A lone aspartate, the only acidic residue in the site, sits beside a patch of hydrophobic side chains ringed by arginines and lysines. This surface belongs to the DNA repair protein RadC from Mitsuokella multacida, and the design facing it is a 65-residue minibinder. All structures and changes in binding described here are computed, and none has been checked by measurement.

Target sequence: MSNMKTIIKRMSVQLVKESSHKYDVPRTLHSPEDAAEFIKSVIDFDTVPCELFIVVPIDSKSKPLCVTVVTKGTLNCSLVHPREVFQPCLLANAAACFVFHNHPSGDVTPSREDKAITERLVKAGHILDVPVLDHIIVGDNFYSFRTDGTERRCNIIW

Starting binder: QDIRISRRRLRRAMRRLREYGEFTFDDDGVTIYLFDDDDDIVQIILLVLRLYLNNRRRRRRRRRH

Folding the sequences together gives this model.
Amino acid sequence: MSNMKTIIKRMSVQLVKESSHKYDVPRTLHSPEDAAEFIKSVIDFDTVPCELFIVVPIDSKSKPLCVTVVTKGTLNCSLVHPREVFQPCLLANAAACFVFHNHPSGDVTPSREDKAITERLVKAGHILDVPVLDHIIVGDNFYSFRTDGTERRCNIIW
Amino acid sequence: QDIRISRRRLRRAMRRLREYGEFTFDDDGVTIYLFDDDDDIVQIILLVLRLYLNNRRRRRRRRRH
Repeated sequence: MSNMKTIIKRMSVQLVKESSHKYDVPRTLHSPEDAAEFIKSVIDFDTVPCELFIVVPIDSKSKPLCVTVVTKGTLNCSLVHPREVFQPCLLANAAACFVFHNHPSGDVTPSREDKAITERLVKAGHILDVPVLDHIIVGDNFYSFRTDGTERRCNIIW
Repeated sequence: QDIRISRRRLRRAMRRLREYGEFTFDDDGVTIYLFDDDDDIVQIILLVLRLYLNNRRRRRRRRRH
């Protein structure tokens, strides 16, 4: 379809031109703090009344390649599918990715469903050679499954 | 700049997917038998096949010119 090729070429050209003016300092995501700060700068979660699930593919230098909202609205595990998460990663030729979602309540305590989807995505990432480096819940603060989830109940095998 | 999906990555993914089941390819499609009932694995197989076949069609079209 000519629209897909046109959109991709236009996004690359527009991103380079507009990024050199507005986004001329790309961020590198080396820690959960870096990732949380990055996603909050791209998405104003205070204006979003529902849960978003987001994937950010990164290159081998830990620079974000794009930001893709995968799902929107109140979610359970069956609404977030590895296919939708990893398709943008493969199309961007990502080395790895971060995944995010917000809790509009502000409480970042992970649910059982949050843990379950994290485990499913980590497994899929290993198969596809796009490791999921962290899953970060955004609220009044943030929760990192990789660093804050060392308790047995939230422990992820990465 | 051409967007190139890594065929090497896709082949590697297909090799890893054989740990979860057996699948064979023919002219009409793919037959999948999973060792465990895992919907995520089915969806990952379909994703990999979609990207792999789309990449193959683009190469055939270019060579026919």

The binder lays two helices across the site. Each candidate makes one or more swaps in the parent, the best binder so far, and replaces it only if predicted to bind better.

The first candidate is R9N/D27E/Q43G. In the binder's first helix, R9 rests on target L90 and hydrogen-bonds to N93 and the backbone of A94. Loop residue D27 has no lasting contact, and Q43, in the second helix, grazes target R83. Predicted affinity falls, and no reliable binding pose emerges. Asparagine may lack arginine's reach, and glycine may loosen the helix, but their effects cannot be separated.

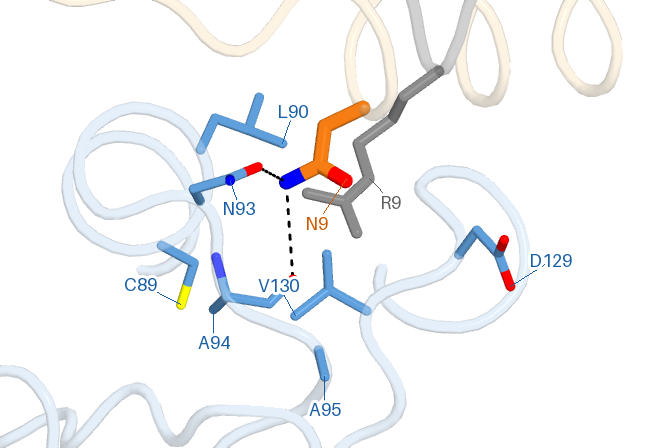
R9N near target L90, N93 and A94, with the old side chain in gray, the new one in orange and target residues in blue. Throughout, dashed lines are the polar contacts of just the one model drawn; a bond that most other predictions lack is treated as absent in the text.

L46F changes a second-helix leucine that has no steady partner on the target. The swap is predicted to improve binding, and the candidate becomes the parent. The new ring packs against I7 on a target strand, probably covering hydrophobic surface that leucine could not reach.

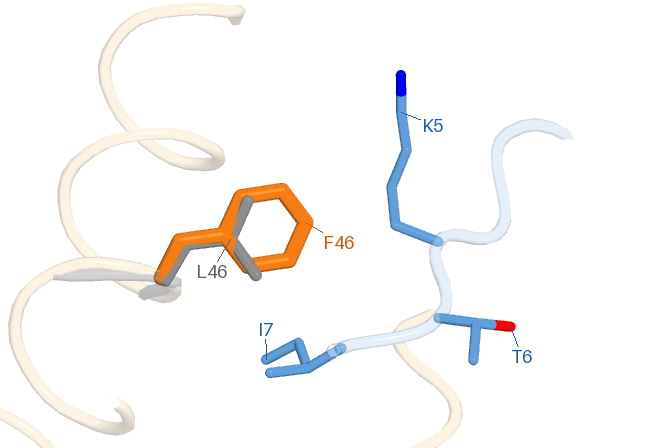
L46F beside target K5, T6 and I7, with the old binder overlaid on the new pose.

V30N/Q43E/L51K alters V30, a strand residue touching target I7; Q43, which brushes target H81 and R83; and L51, which lies against target V13 and L90. Predicted affinity falls sharply, with no dependable pose. Putting polar or charged groups into hydrophobic contacts is a likely cost, though Q43E may share the blame.

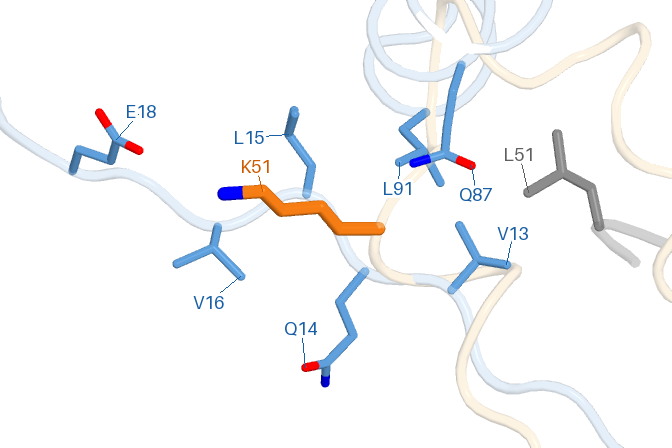
L51K near target V13, Q87 and L91, with the variant overlaid on the earlier pose.

A13V enlarges a first-helix alanine that sits against target L128. Predicted affinity holds about steady, so the parent stays. Valine keeps that contact, and binder R9 gains a salt bridge to target D129, but contacts with target L90, L91 and the I127 backbone are lost. The gains and losses may cancel.

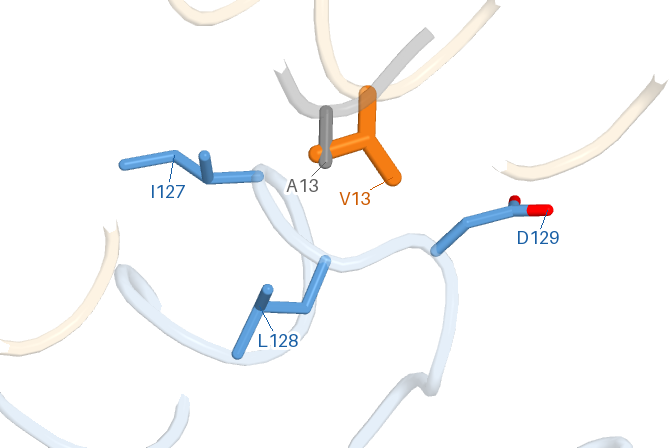
A13V facing target I127, L128 and D129.

G29E/I32V/Y33T reworks the binder's second strand, where G29 skims target I7, and I32 and Y33 lie lightly against the region around target N3 and M4. The set is predicted to strengthen binding and is carried forward. None of the new residues holds a steady contact in this model, and some packing on target M11, V13 and L15 disappears, so the contacts do not explain the gain.

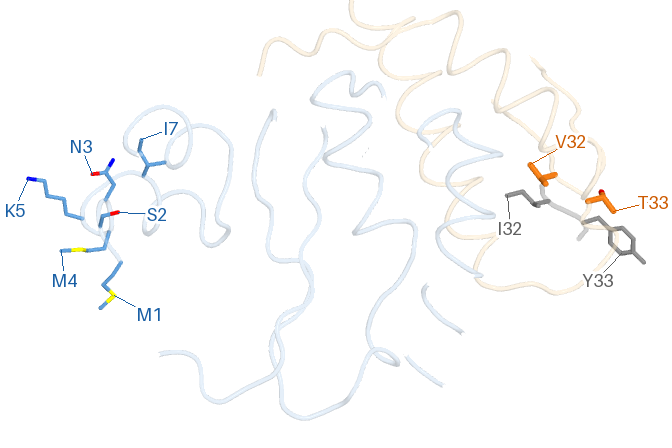
I32V and Y33T near target N3, M4 and K5.

I3M replaces a loop isoleucine resting on target L91. Predicted binding is essentially unchanged, and the swap is not kept. Methionine only grazes L91, suggesting that close packing here contributes little.

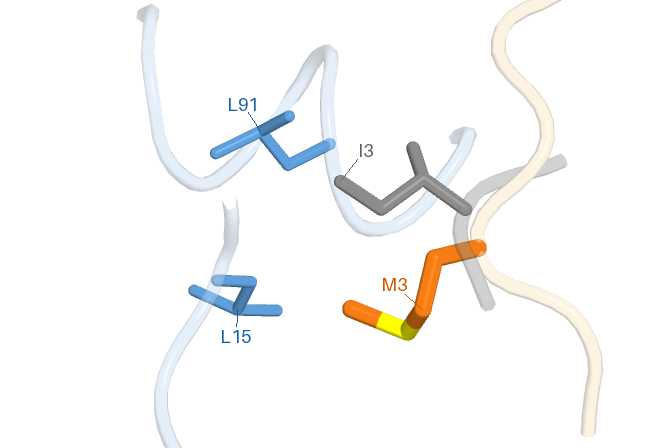
I3M near target L15 and L91, with the old binder overlaid on the new pose.

D40E lengthens an aspartate early in the second helix that packs against target P82 and forms a salt bridge with R120. It is predicted to impair binding severely. Glutamate keeps the bridge but leaves P82, while binder L47 loses target F86 and Q87. The extra methylene probably nudges the helix out of place, so preserving charge is not enough.

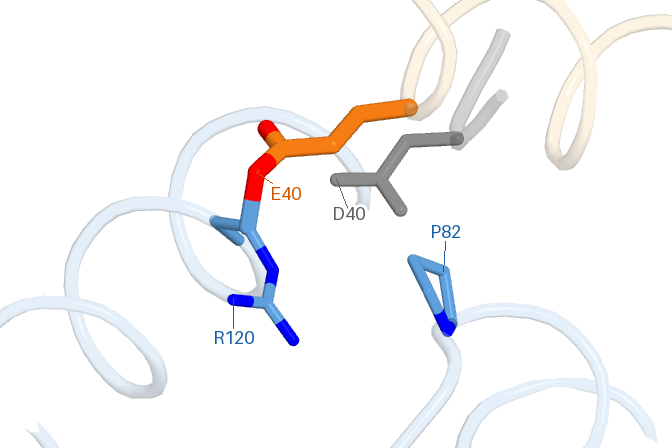
D40E with target P82 and R120.

I3Y/S6H/D40K changes the same aspartate along with two loop residues: I3, on target L91, and S6, just touching target N93. Predicted affinity drops steeply, and the model finds no convincing pose. Lysine is both longer than aspartate and liable to repel target R120, which makes it a plausible culprit, although it is not tested alone.

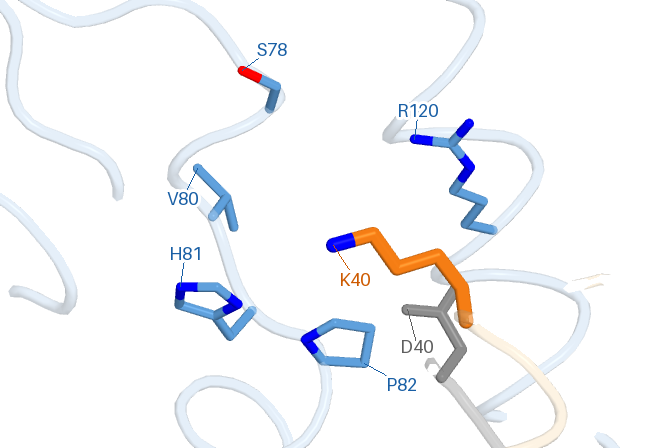
D40K near target H81, P82 and R120.

Y20E replaces a first-helix tyrosine lying across target K123 and I127. The swap is predicted to weaken binding greatly. Glutamate makes no lasting contact, despite the nearby lysine. A broad ring can cover isoleucine and the hydrocarbon stem of lysine, whereas a carboxylate probably prefers to stay in water.

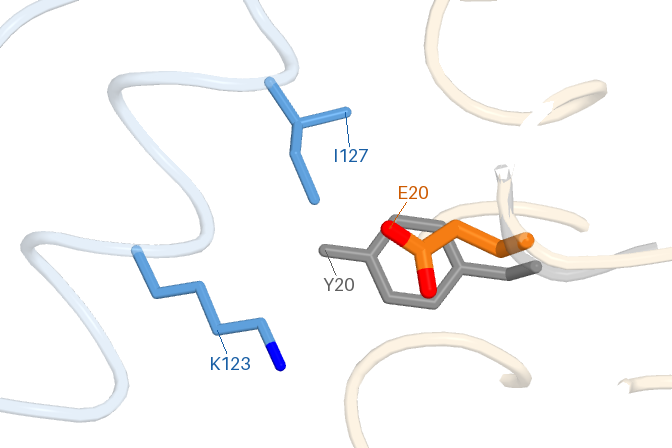
Y20E opposite target K123 and I127.

In R4F/I5H/L47I, loop residue R4 brushes target N93, and I5 brushes L90 and L91. Binder L47 is far more engaged, nestling among target R83, F86, Q87 and L90. Predicted affinity falls a long way, and no pose is trustworthy. Isoleucine branches closer to the backbone and may fit leucine's niche poorly, but the loop swaps could also contribute.

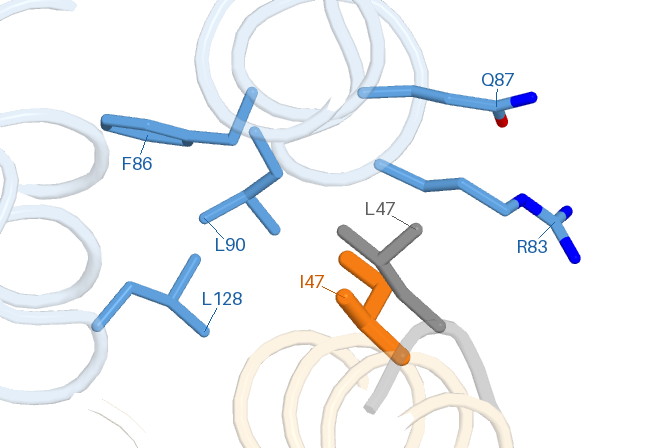
L47I among target R83, F86, Q87 and L90.

Q43V acts on the glutamine that only grazes target R83. This single swap is predicted to impair binding heavily, leaving no reliable pose. So light a contact does not explain the loss. Glutamine may offer a useful mix of polar reach and helix stability, which would fit the poor showing of the candidates carrying glycine or glutamate here.

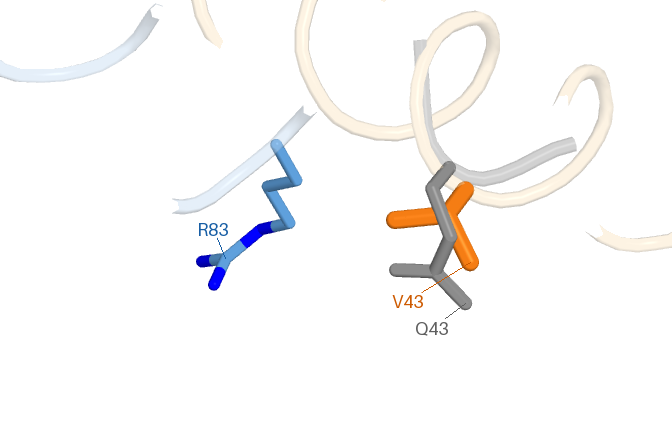
Q43V beside target R83, with the variant overlaid on the earlier pose.

S6D/R9T/R12Y changes S6, at the edge of target N93, and two first-helix arginines. In this parent, R9 packs on target L90 and V130 and hydrogen-bonds to N93 and the backbones of A94 and D129, while R12 forms a salt bridge with D129. Predicted affinity plunges, and no clear pose remains. The likely cause is the loss of this polar network, though no individual swap can be blamed.

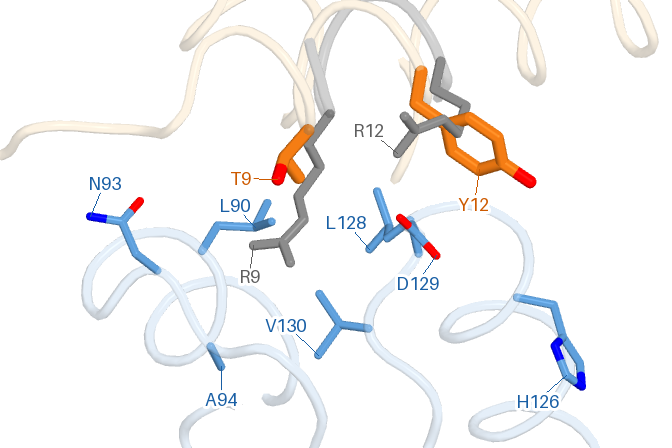
R9T and R12Y near target L90, N93, A94 and D129.

I44L reshapes a second-helix residue that packs against target A124, I127 and L128. Predicted affinity rises, making this the new parent. Leucine keeps A124 and trades the others for P82. Binder Q43 settles onto target R83, although Y20 loses its packing on K123 and I127. Leucine's shape and greater preference for helices may seat this segment better.

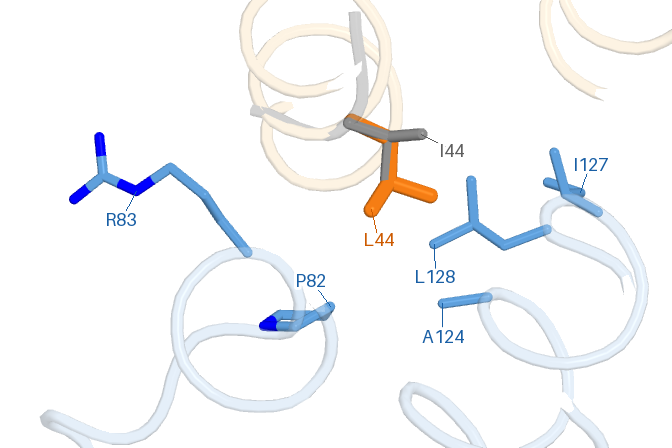
I44L among target P82, A124, I127 and L128, with the old binder overlaid on the new pose.

I3M returns on this parent, where I3 still rests on target L91. Predicted affinity again stays about level, and the parent is retained. Methionine makes no steady contact, further suggesting that this one is dispensable.

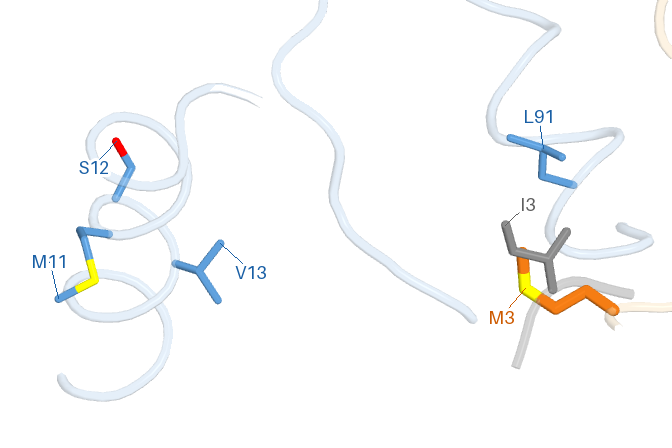
I3M near target M11, V13 and L91.

V42R puts a long, charged side chain at a second-helix position with no stable target contact. It is predicted to leave binding much as it was and is set aside. Arginine skims target M4 and T6, probably remaining mostly in solvent. Elsewhere, binder Y20 regains target I127 and Q43 hydrogen-bonds to R83, without evident benefit.

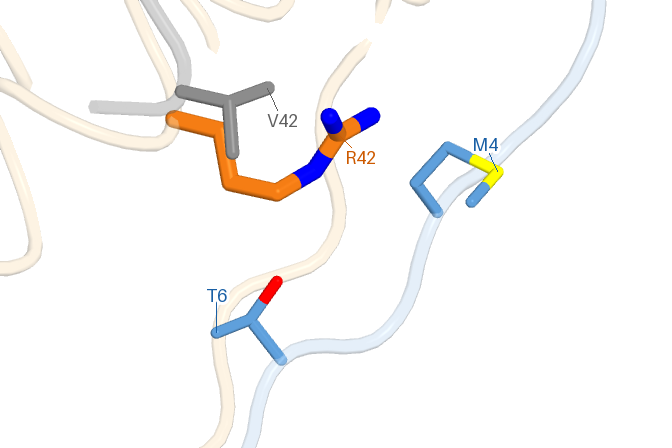
V42R near target M4 and T6, with the old binder overlaid on the new pose.

I3M/L49V/R56L combines the swap at I3, which touches target L91, with two at second-helix positions that lack steady contacts. The combination is predicted to improve binding and becomes the parent. None of the new side chains holds on to the target. Binder R9 gains a hydrogen bond to the target N93 backbone and Y20 returns to I127, while R16 loses its bond to the I127 backbone. Since I3M alone is neutral, L49V or R56L may be acting indirectly, but neither is isolated.

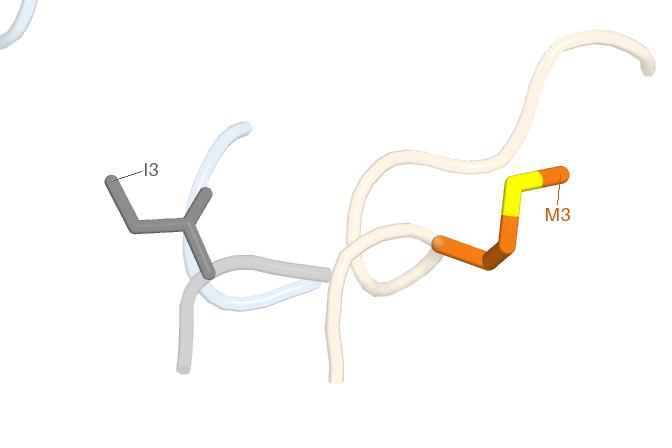
I3M, with the old binder overlaid on the new pose and no target residue close enough to draw.

R4H/R9N/V42R changes R4, which grazes target L91 and N93; R9, which hydrogen-bonds to target N93, A94 and D129; and V42, which has no steady partner. The candidate is predicted to weaken binding and is dropped. The pose shifts: the backbones of binder H4 and S6 bond to target N93, N9 only brushes it, and A13 leaves target L128. With V42R neutral earlier, the loss of arginine's hydrogen bonds is the likeliest explanation, though R4H may contribute.

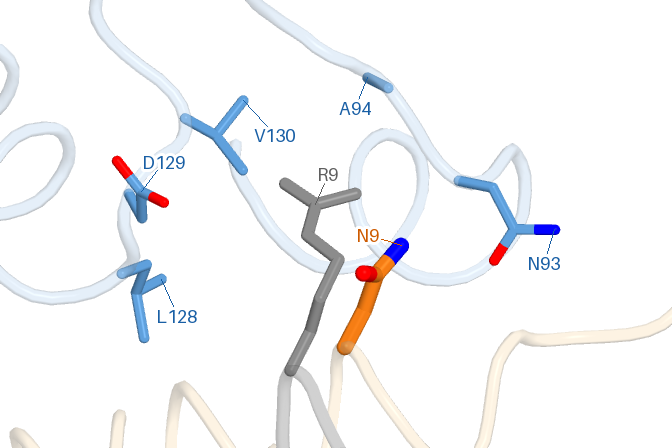
R9N near target N93, A94 and D129.

The best design overall therefore carries I3M/G29E/I32V/Y33T/I44L/L46F/L49V/R56L and is predicted to bind far better than the start. In its confidently modelled interface, binder E29 and T33 also pack against target I8 and M4, respectively.

Final binder: QDMRISRRRLRRAMRRLREYGEFTFDDDEVTVTLFDDDDDIVQLIFLVVRLYLNNLRRRRRRRRH

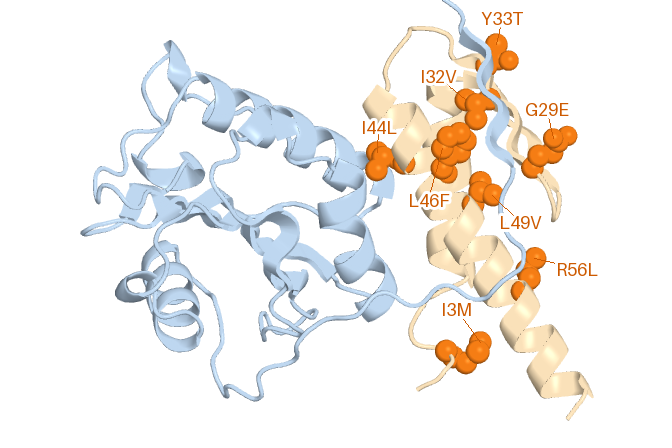
The final complex, with the target in pale blue, the binder in pale orange and side chains that differ from the start as orange spheres.

Against this target, the predictions favor hydrophobic packing flanked by well-placed polar side chains. On the binder's second helix, that means leucine at 44 against target P82 and A124, phenylalanine at 46 against I7, and leucines at 47 and 51 over the patch around F86 and L90. Position 40 suits a short aspartate paired with target R120, and 43 suits glutamine beside R83. On the first helix, the models favor tyrosine at 20 over target I127 and retain arginines at 9, 12 and 16 around D129 and the neighboring backbone, although those arginines are never swapped singly. Binder positions 3, 13 and 42 tolerate some change. The predictions argue against lengthening or reversing the charge of D40, putting valine at 43 or an acid at 20, and, less certainly, shortening R9 or placing polar groups in the hydrophobic contacts.